A histidine on one of the target's loops is the landmark of this site, and the starting antibody Fv surrounds it with heavy-chain side chains. Beside it lie a lysine-rich helix and a largely nonpolar strand. The target is BolA-like protein 3 from Panagrolaimidae, possibly just one domain of it. All structures and binding effects here are computed estimates, and none has been tested experimentally.

Target: MGPPTTTLAEKHIVSKLKEAFKKAKIVEAEDISGGCGSMYKVRVEAPEFSGKLKVQQHKMVTDCLKEDIKNWHGIVIETKAV

Starting Fv: VH: QVQLQESGPGLVAPSQSLSITCTVSGFDDDIYLDNWVRQPPGKGLEWLGMIIPNGNPYYNSALKSRLSISKDNSKSQVFLKMNSLHTDDTARYYCARAIQPFFDYWGQGTTLTVSS VL: DIVLTQSPASLSASVGETVTITCRASGNVRNLLAWYQQKQGKSPQLLVYSASDLADGVPSRFSGSGSGTQYSLKINSLQPEDFGSYYCQHVYSDPYTFGGGTKLEIK

Structure prediction before any mutation:
């Protein structure tokens, strides 16, 4: 079970993604490391992904979270053009 | 174009140390997870450890006392060192790089033989 | 450590058959499970990530499924290029262990 501080990290991640993807219909973040704060799953469904390959969509997400990712053991990214 | 290339000594005597270098090209930043995996002849894959972007290494606990993983981003290189080699350490050693925690990019591997 | 148990360890099948390989985890890996294909003499290649998502370029005859502690890789309409070894891996917690592998051979 994770400490309460991972909830704040999840909100921080969502806030950054919403700022980068202002037209997004879904933005979610979840600590998937059992509350250790070392691995996150993010889901972004946004029209900004239209016409882009999956790898390009994922790069847009990692560019947004570049400084946060440096301290993590991984990020699982789901993207969808909507 | 992404490429990973391992280079190592090939043949090493027991009790000596191993150093393998993974040279990486085709990436434009330093957000990657770099992993080491080995495969003894005719056997399965064993995860050895990783280094995360901030430079902190993490190791398979069974091997932790003998392993060291480091990197030099200016040279695009990741290093694996292993001390006190046994013949059981004979294997093909791979580096693998991930944007996500799943290993999208693998080198060809380099064979280490530990023999008297 | 989470142990992944693959079954079967080896399997013989003919072109055109459908095969299923299973991976059972000793603890919940929360879909942080991948499948790799390794042809003889080659590096592993990612097939499936996050339990069910196909990696780029992987034919749709491959599918992954499962959750919690039970995961499967299914290959529909087996092709000659599908023969080789298959490994599951979790990336939920250290160490990121692999299953023991399944060798798929032509009958």
């Amino acid at each position: 079970m994770g400490p309460p501080t991972t909830t704040l990290a999840e909100k921080h991640i969502v806030s950054k993604l919403k700022e980068a993807f202002k037209k997004a219909k879904i933005v979610e973040a979840e600590d998937i490391s059992g509350g250790c704060g070392s691995m996150y799953k993010v889901r972004v469904e946004a029209p900004e992904f239209s016409g882009k390959l999956k790898v390009q969509q994922h790069k847009m997400v990692t560019d947004c979270l570049k400084e946060d990712i440096k301290n993590w053991h991984g990020i699982v990214i789901e993207t969808k053009a909507v | 174009q992404v490429q990973l290339q391992e280079s190592g000594p090939g043949l090493v005597a027991p009790s000596q140390s191993l150093s393998i270098t993974c040279t990486v090209s085709g990436f434009d930043d330093d957000i990657y997870l770099d992993n080491w995996v080995r495969q003894p002849p005719g056997k399965g894959l064993e995860w050895l450890g990783m280094i995360i972007p901030n430079g902190n290494p993490y190791y398979n606990s069974a091997l932790k006392s003998r392993l060291s993983i480091s990197k030099d981003n200016s040279k695009s290189q990741v290093f694996l060192k292993m001390n006190s080699l046994h013949t059981d350490d004979t294997a093909r050693y791979y580096c693998a790089r991930a944007i996500q925690p799943f290993f999208d990019y693998w080198g060809q591997g380099t064979t280490l033989t530990v023999s008297s | 450590d989470i142990v992944l148990t693959q079954s079967p360890a080896s399997l013989s099948a003919s072109v055109g058959e459908t095969v299923t390989i299973t991976c059972r985890a000793s603890g919940n890996v929360r879909n942080l499970l991948a499948w790799y294909q390794q042809k003889q003499g080659k590096s592993p290649q990612l097939l499936v990530y996050s339990a069910s998502d196909l990696a780029d370029g992987v034919p749709s005859r491959f599918s992954g499924s499962g959750s919690g502690t039970q995961y499967s890789l299914k290959i529909n309409s087996l092709q000659p290029e599908d023969f080789g070894s298959y490994y599951c891996q979790h990336v939920y917690s250290d160490p990121y262990t692999f299953g023991g592998g399944t060798k798929l051979e032509i009958k």

Numbering runs sequentially along each chain. Antibody residues carry VH or VL, and the rest belong to the target. Each mutant is built on and compared with the baseline, the best design so far.

First comes VL Y96I in CDR-L3, where the tyrosine only grazes Met39 and the landmark His73. The mutant is predicted to underperform the baseline. Isoleucine makes no steady contact, probably because the shorter side chain cannot reach the target.

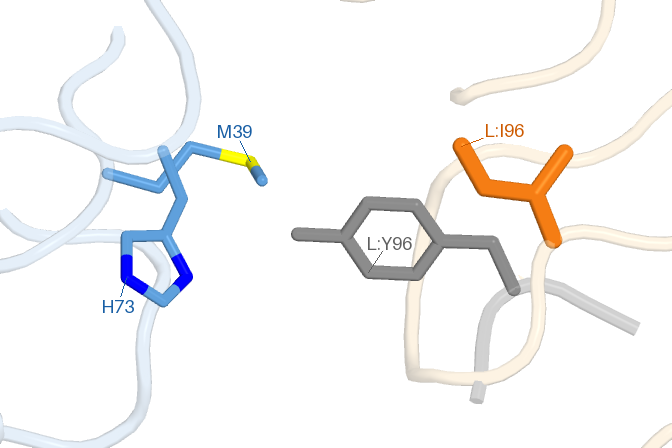
VL Y96I near Met39 and His73, with the old side chain in gray, the new one in orange and target residues in blue. Each close-up shows one of several predicted models, with close polar atoms joined by dashes; a bond that most other predictions lack is treated as absent in the text.

VH I99S replaces a CDR-H3 isoleucine that rests against Thr62 on the helix. The computed verdict is detrimental. Serine has no lasting contact, and neighboring VH Gln100 comes off Val76. This spot seems to need some nonpolar bulk.

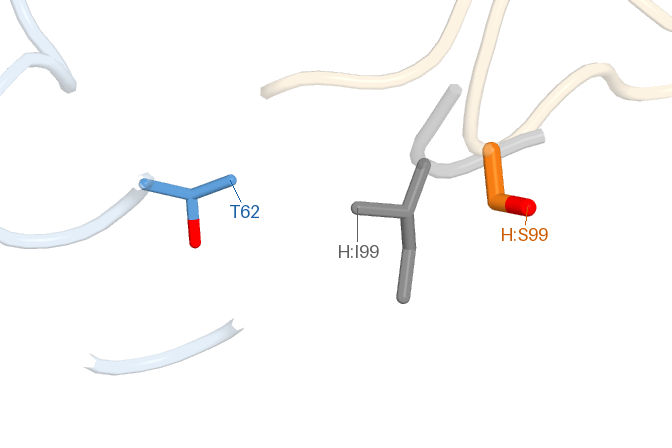
VH I99S beside Thr62.

VL S50T changes a CDR-L2 serine that brushes Val76 on the strand. The short version: likely no change in predicted binding. Threonine's extra methyl group lets it pack against Val76, but VH Gln100 loses its hydrogen bond to His58, and the two effects may cancel. The serine stays.

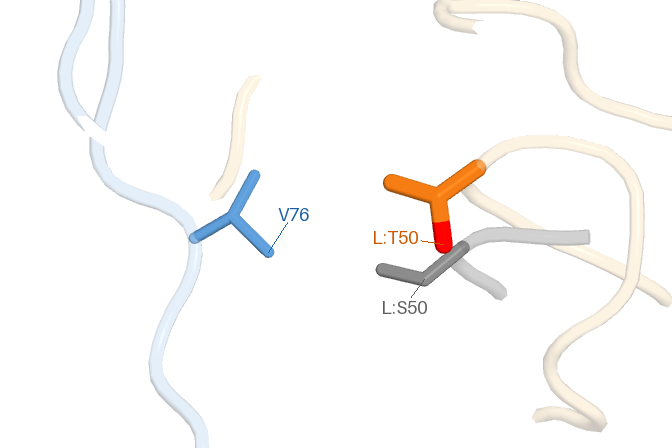
VL S50T beside Val76.

VH D28E and VH I52P come together. VH Asp28 in CDR-H1 forms a salt bridge with Lys59, and VH Ile52 in CDR-H2 lies against Asn71 and His73. In the model, the pair underperforms the baseline. Glutamate keeps the charge but not the bridge, and proline only skims Trp72 and His73. VH Asn54 also loses its hydrogen bond to Asn71, while VH Ile31 picks up Ile69. Either mutation could be responsible.

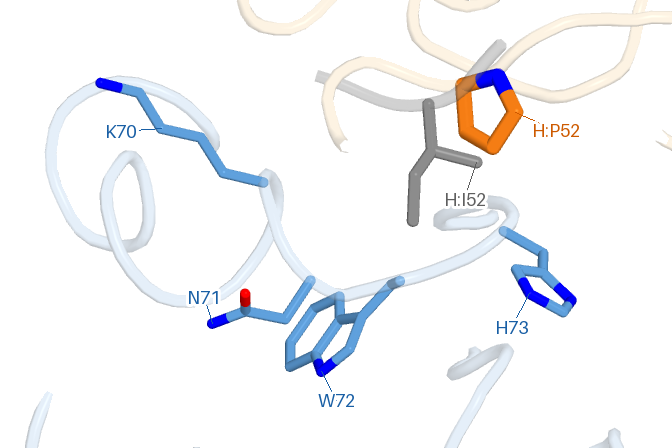
VH I52P with Lys70, Asn71, Trp72 and His73.

VL L32I alters the CDR-L1 leucine that packs against the target's Ile32. The predicted effect is inconsequential. The isomer keeps that contact and adds Val76, and VL Arg30 pairs with Glu30. Either nonpolar shape apparently serves, so the baseline keeps leucine.

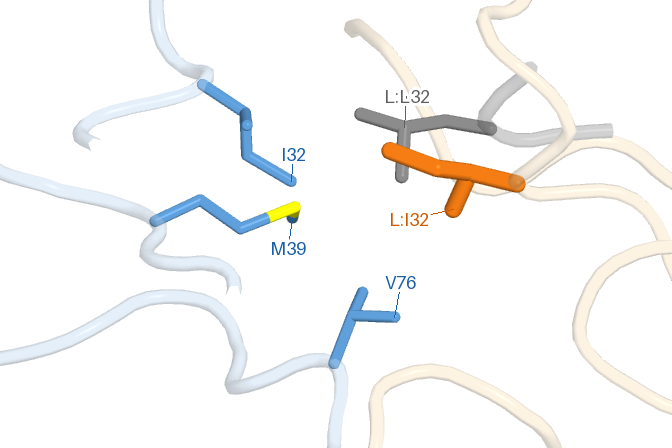
VL L32I with the target's Ile32, Met39 and Val76.

VL Y96R returns to the tyrosine at the edge of Met39 and His73. In short, expect better binding. Arginine hydrogen-bonds to the His73 backbone, although VH Gln100 slips off Val76. A long, flexible side chain tipped with hydrogen-bond donors is well suited to reaching a backbone carbonyl, which probably explains the gain. This mutant becomes the baseline.

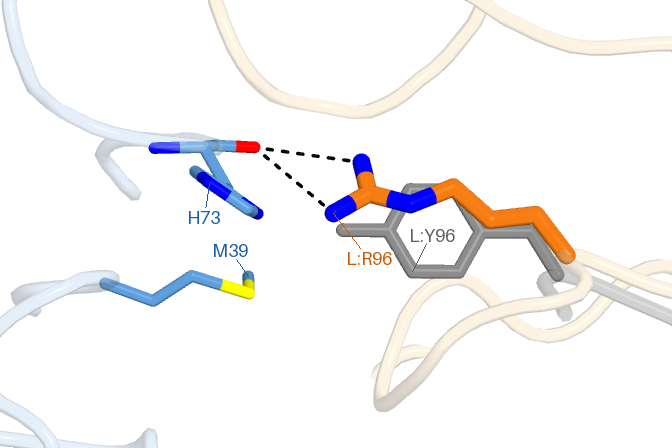
VL Y96R with Met39 and His73.

The next mutant combines VH F103L, at a CDR-H3 position with no steady target contact, and VL Y92R, where a CDR-L3 tyrosine lightly touches Ile32 and Met39. It is predicted to outperform the baseline. VH Leu103 stays off the target, while VL Arg92 hydrogen-bonds to the Ile32 backbone. Elsewhere, VH Phe102 settles onto Val76, VH Asp29 bridges to Lys66 as it did at the start, and VH Pro101 leaves Gly74. The new hydrogen bond is a tempting explanation, but the leucine could help indirectly. Both mutations carry forward.

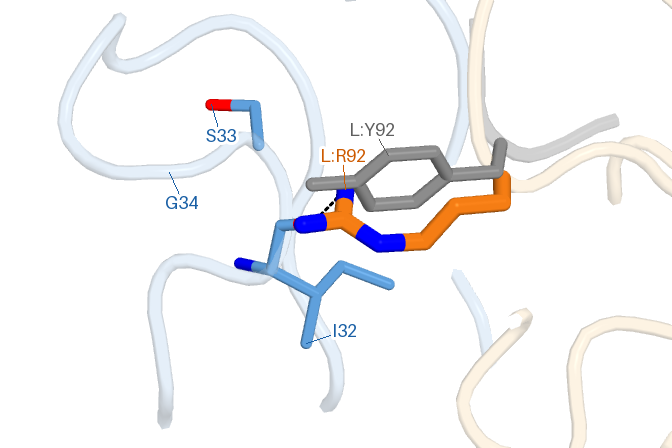
VL Y92R with the target's Ile32, Ser33 and Gly34.

VH D29M and VL R92M each trade a charge for methionine. VH Asp29 pairs with Lys59 and Lys66, despite sitting near the like-charged Asp63, and VL Arg92 holds the Ile32 backbone. The modeled verdict is strongly detrimental. VH Met29 has no steady partner, and VL Met92 merely grazes Ile32 and Met39. The VH Asp30 bridge to Lys70, VH Ile31's contact with Ile69 and VH Gln100's bond to the Ile77 backbone also go. VH Asp28 finds Lys66 and VH Gln100 finds Ile75, evidently too little to compensate. Losing polar anchors on both chains is the likely cause, though their shares can't be separated.

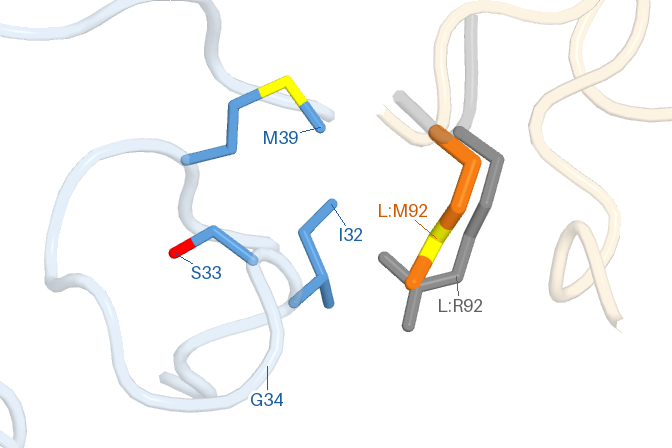
VL R92M with Ile32, Ser33, Gly34 and Met39 of the target.

VH I99V trims an isoleucine that, in this baseline, only brushes Thr62 and Ile75. The upshot is probably no change in computed binding. Valine makes the same light contacts. Given the earlier serine result, branched nonpolar character seems to matter more than exact length. Isoleucine stays.

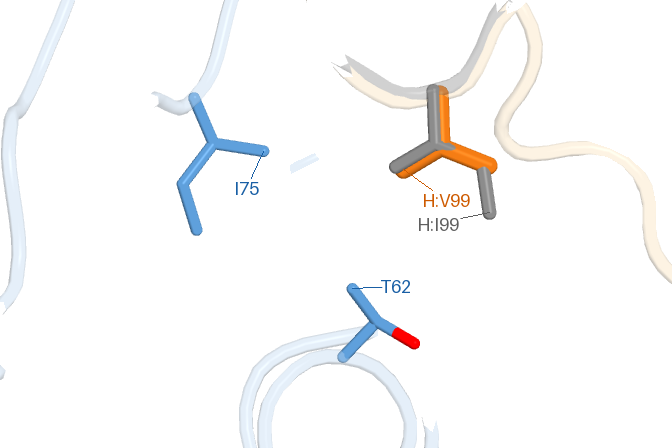
VH I99V near Thr62 and Ile75.

Next, VH F102L is paired with VL D94W. The CDR-H3 phenylalanine packs against Val76, and the CDR-L3 aspartate just reaches His73. The predictions put this mutant far below the baseline. Tryptophan does pack against His73, but leucine loses Val76. VH Asp29 releases Lys66, while VH Asp28 gains Lys59, VH Ile99 gains Thr62 and VH Pro101 gains Met39. The missing phenyl ring may be costly, or tryptophan may crowd the histidine; the contacts don't settle it.

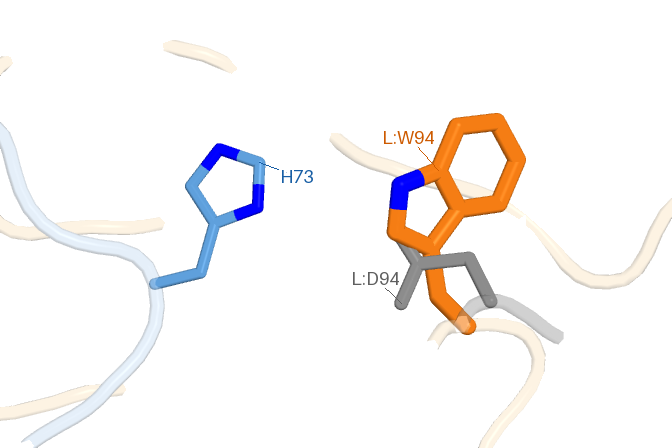
VL D94W beside His73.

VL R92P changes only the arginine bonded to the Ile32 backbone. The predicted effect is detrimental. Proline sits loosely by Ile32 and Met39, and VH Ile99 gains contact with Thr62. This supports a role for the arginine's hydrogen bond, though proline might also distort CDR-L3.

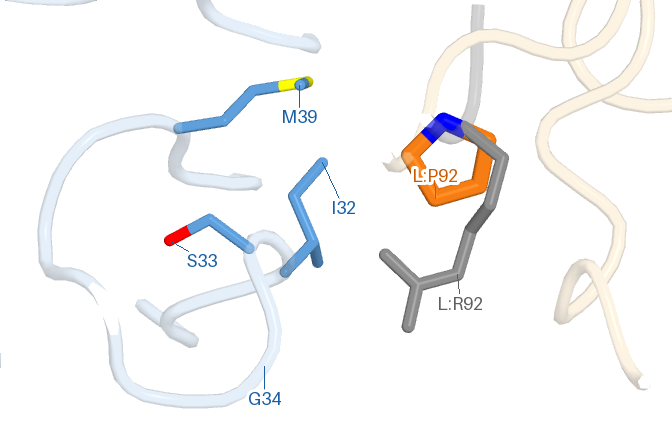
VL R92P with the target's Ile32, Ser33, Gly34 and Met39.

VL R96L swaps out the arginine bonded to the His73 backbone. The short version: much worse predicted binding. Leucine holds no steady contact, and nothing else shifts appreciably. Like isoleucine before it, it seems to lack both the reach and the donor groups for this spot.

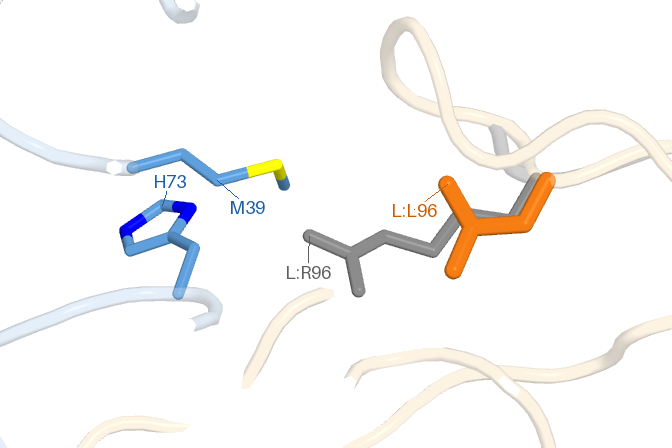
VL R96L near Met39 and His73.

VH A98S adds a hydroxyl to a CDR-H3 residue that makes no steady contact with the target. The mutant is predicted to outperform the baseline and replaces it. Serine makes no such contact either, so the interface doesn't explain the gain. It might support the loop's shape, but that is a guess.

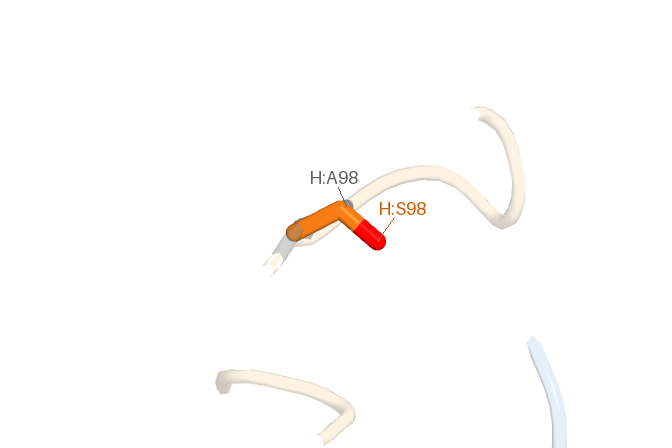
VH A98S, with no target residue close enough to be drawn.

VH I31L arrives with VL D56Y. The CDR-H1 isoleucine lies along Thr62, Lys66, Ile69 and Lys70, and the CDR-L2 aspartate skims Val55. The computed verdict is inconsequential, so neither is kept. Leucine preserves the helix packing, and tyrosine finds no steady partner. The bridges from VH Asp29 to Lys66 and VH Asp30 to Lys70 disappear, which suggests that they are not essential by themselves.

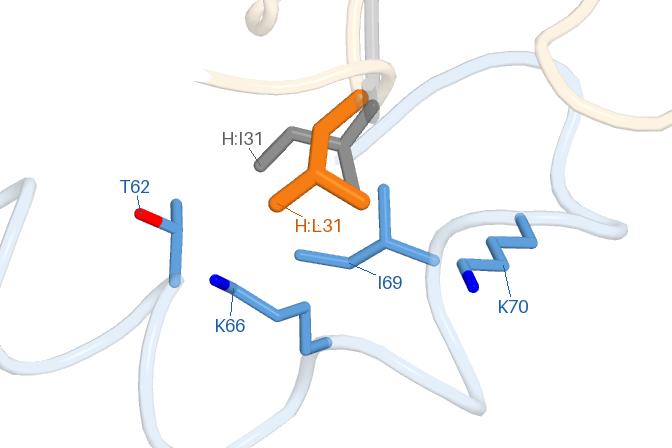
VH I31L with Thr62, Lys66, Ile69 and Lys70.

VL R96N puts a small amide in place of the arginine that holds the His73 backbone. In brief, the model points to worse binding. Asparagine makes no lasting contact, although VL Tyr49 now packs against His58. Asparagine can donate hydrogen bonds, so what it lacks is presumably arginine's length, or perhaps its charge.

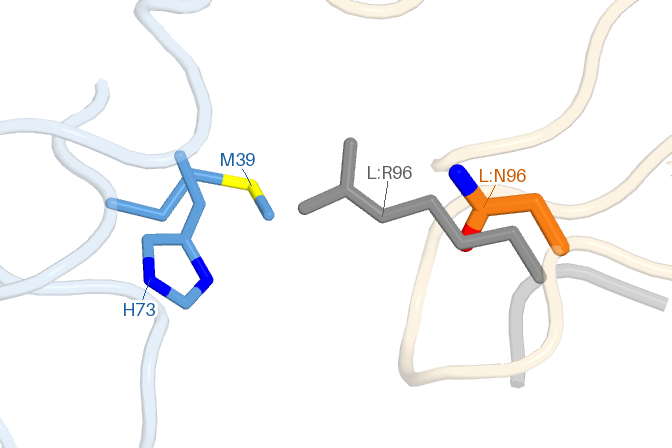
VL R96N near Met39 and His73.

VH P101G removes the CDR-H3 proline that sits against Val76. This mutant is predicted to underperform the baseline by a wide margin. Glycine has no steady contact, and VH Phe102 also comes off Val76, even as VH Gln100 gains a hydrogen bond to His58 and packing with Ile75. Proline probably both covers the valine and stiffens the loop so that the phenylalanine can join it.

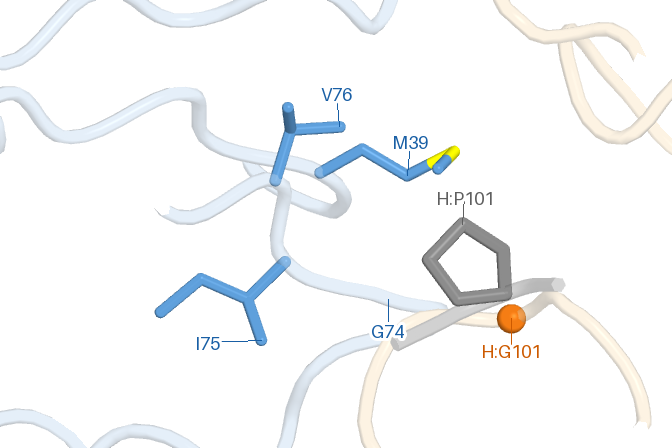
VH P101G with Met39, Gly74, Ile75 and Val76.

VH I52Y and VH P101V alter the isoleucine lying against Asn71 and His73 and the proline on Val76. The modeled verdict is detrimental. Tyrosine keeps only His73, VH Met50 loses that histidine, and VH Asn54 loses its hydrogen bonds to Lys70 and Asn71. Valine packs against Met39 and Gly74 instead of Val76 and makes a backbone-to-backbone bond with Ile75. VH Asp28 gains Lys59, VH Gln100 gains Ile75 and VL Leu32 gains Val76. A bulky ring displacing CDR-H2 would fit, but so would the loss of proline's rigidity.

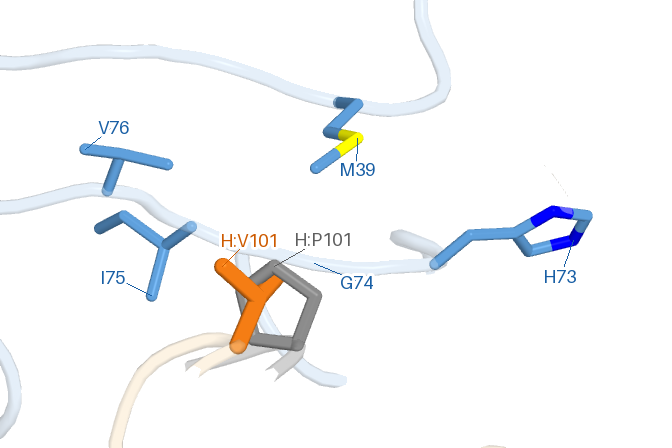
VH P101V with Met39, His73, Gly74, Ile75 and Val76.

The best design overall is the baseline reached with VH A98S, which also carries VH F103L, VL Y92R and VL Y96R. It is predicted to bind far better than the starting Fv, and its interface is modeled with confidence.

Final Fv: VH: QVQLQESGPGLVAPSQSLSITCTVSGFDDDIYLDNWVRQPPGKGLEWLGMIIPNGNPYYNSALKSRLSISKDNSKSQVFLKMNSLHTDDTARYYCARSIQPFLDYWGQGTTLTVSS VL: DIVLTQSPASLSASVGETVTITCRASGNVRNLLAWYQQKQGKSPQLLVYSASDLADGVPSRFSGSGSGTQYSLKINSLQPEDFGSYYCQHVRSDPRTFGGGTKLEIK

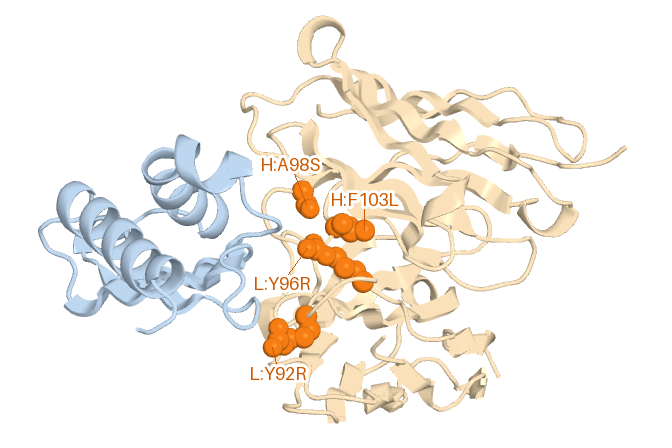
The final complex, with the target in pale blue, the Fv in pale orange and side chains that differ from the start as orange spheres.

So what does this target want? The predictions favor enclosing His73 with VH Leu33, Met50, Ile52 and Tyr58, while VH Asn54 hydrogen-bonds to Lys70 and Asn71. They also favor long donor side chains that reach the target's loop backbone: VL Arg96 for His73, the best-supported preference, and VL Arg92 for Ile32.

On the strand, the favored arrangement has rigid VH Pro101 and aromatic VH Phe102 over Val76, with VH Gln100 bonded to the Ile77 backbone. The helix suits aliphatic side chains at VH 31 and VH 99, plus acidic VH Asp29 and Asp30 facing its lysines, though individual salt bridges come and go. Either leucine or isoleucine at VL 32 covers the target's Ile32. Away from the contacts, serine is preferred to alanine at VH 98.

The predictions argue against shorter side chains at VL 96, proline at VL 92, serine at VH 99 and glycine at VH 101. Changes at VH 29, VH 52, VH 102 and VL 94 deserve caution, though they fare poorly only in pairs. Extra nonpolar contact is not enough by itself, since several mutants add some with no predicted benefit.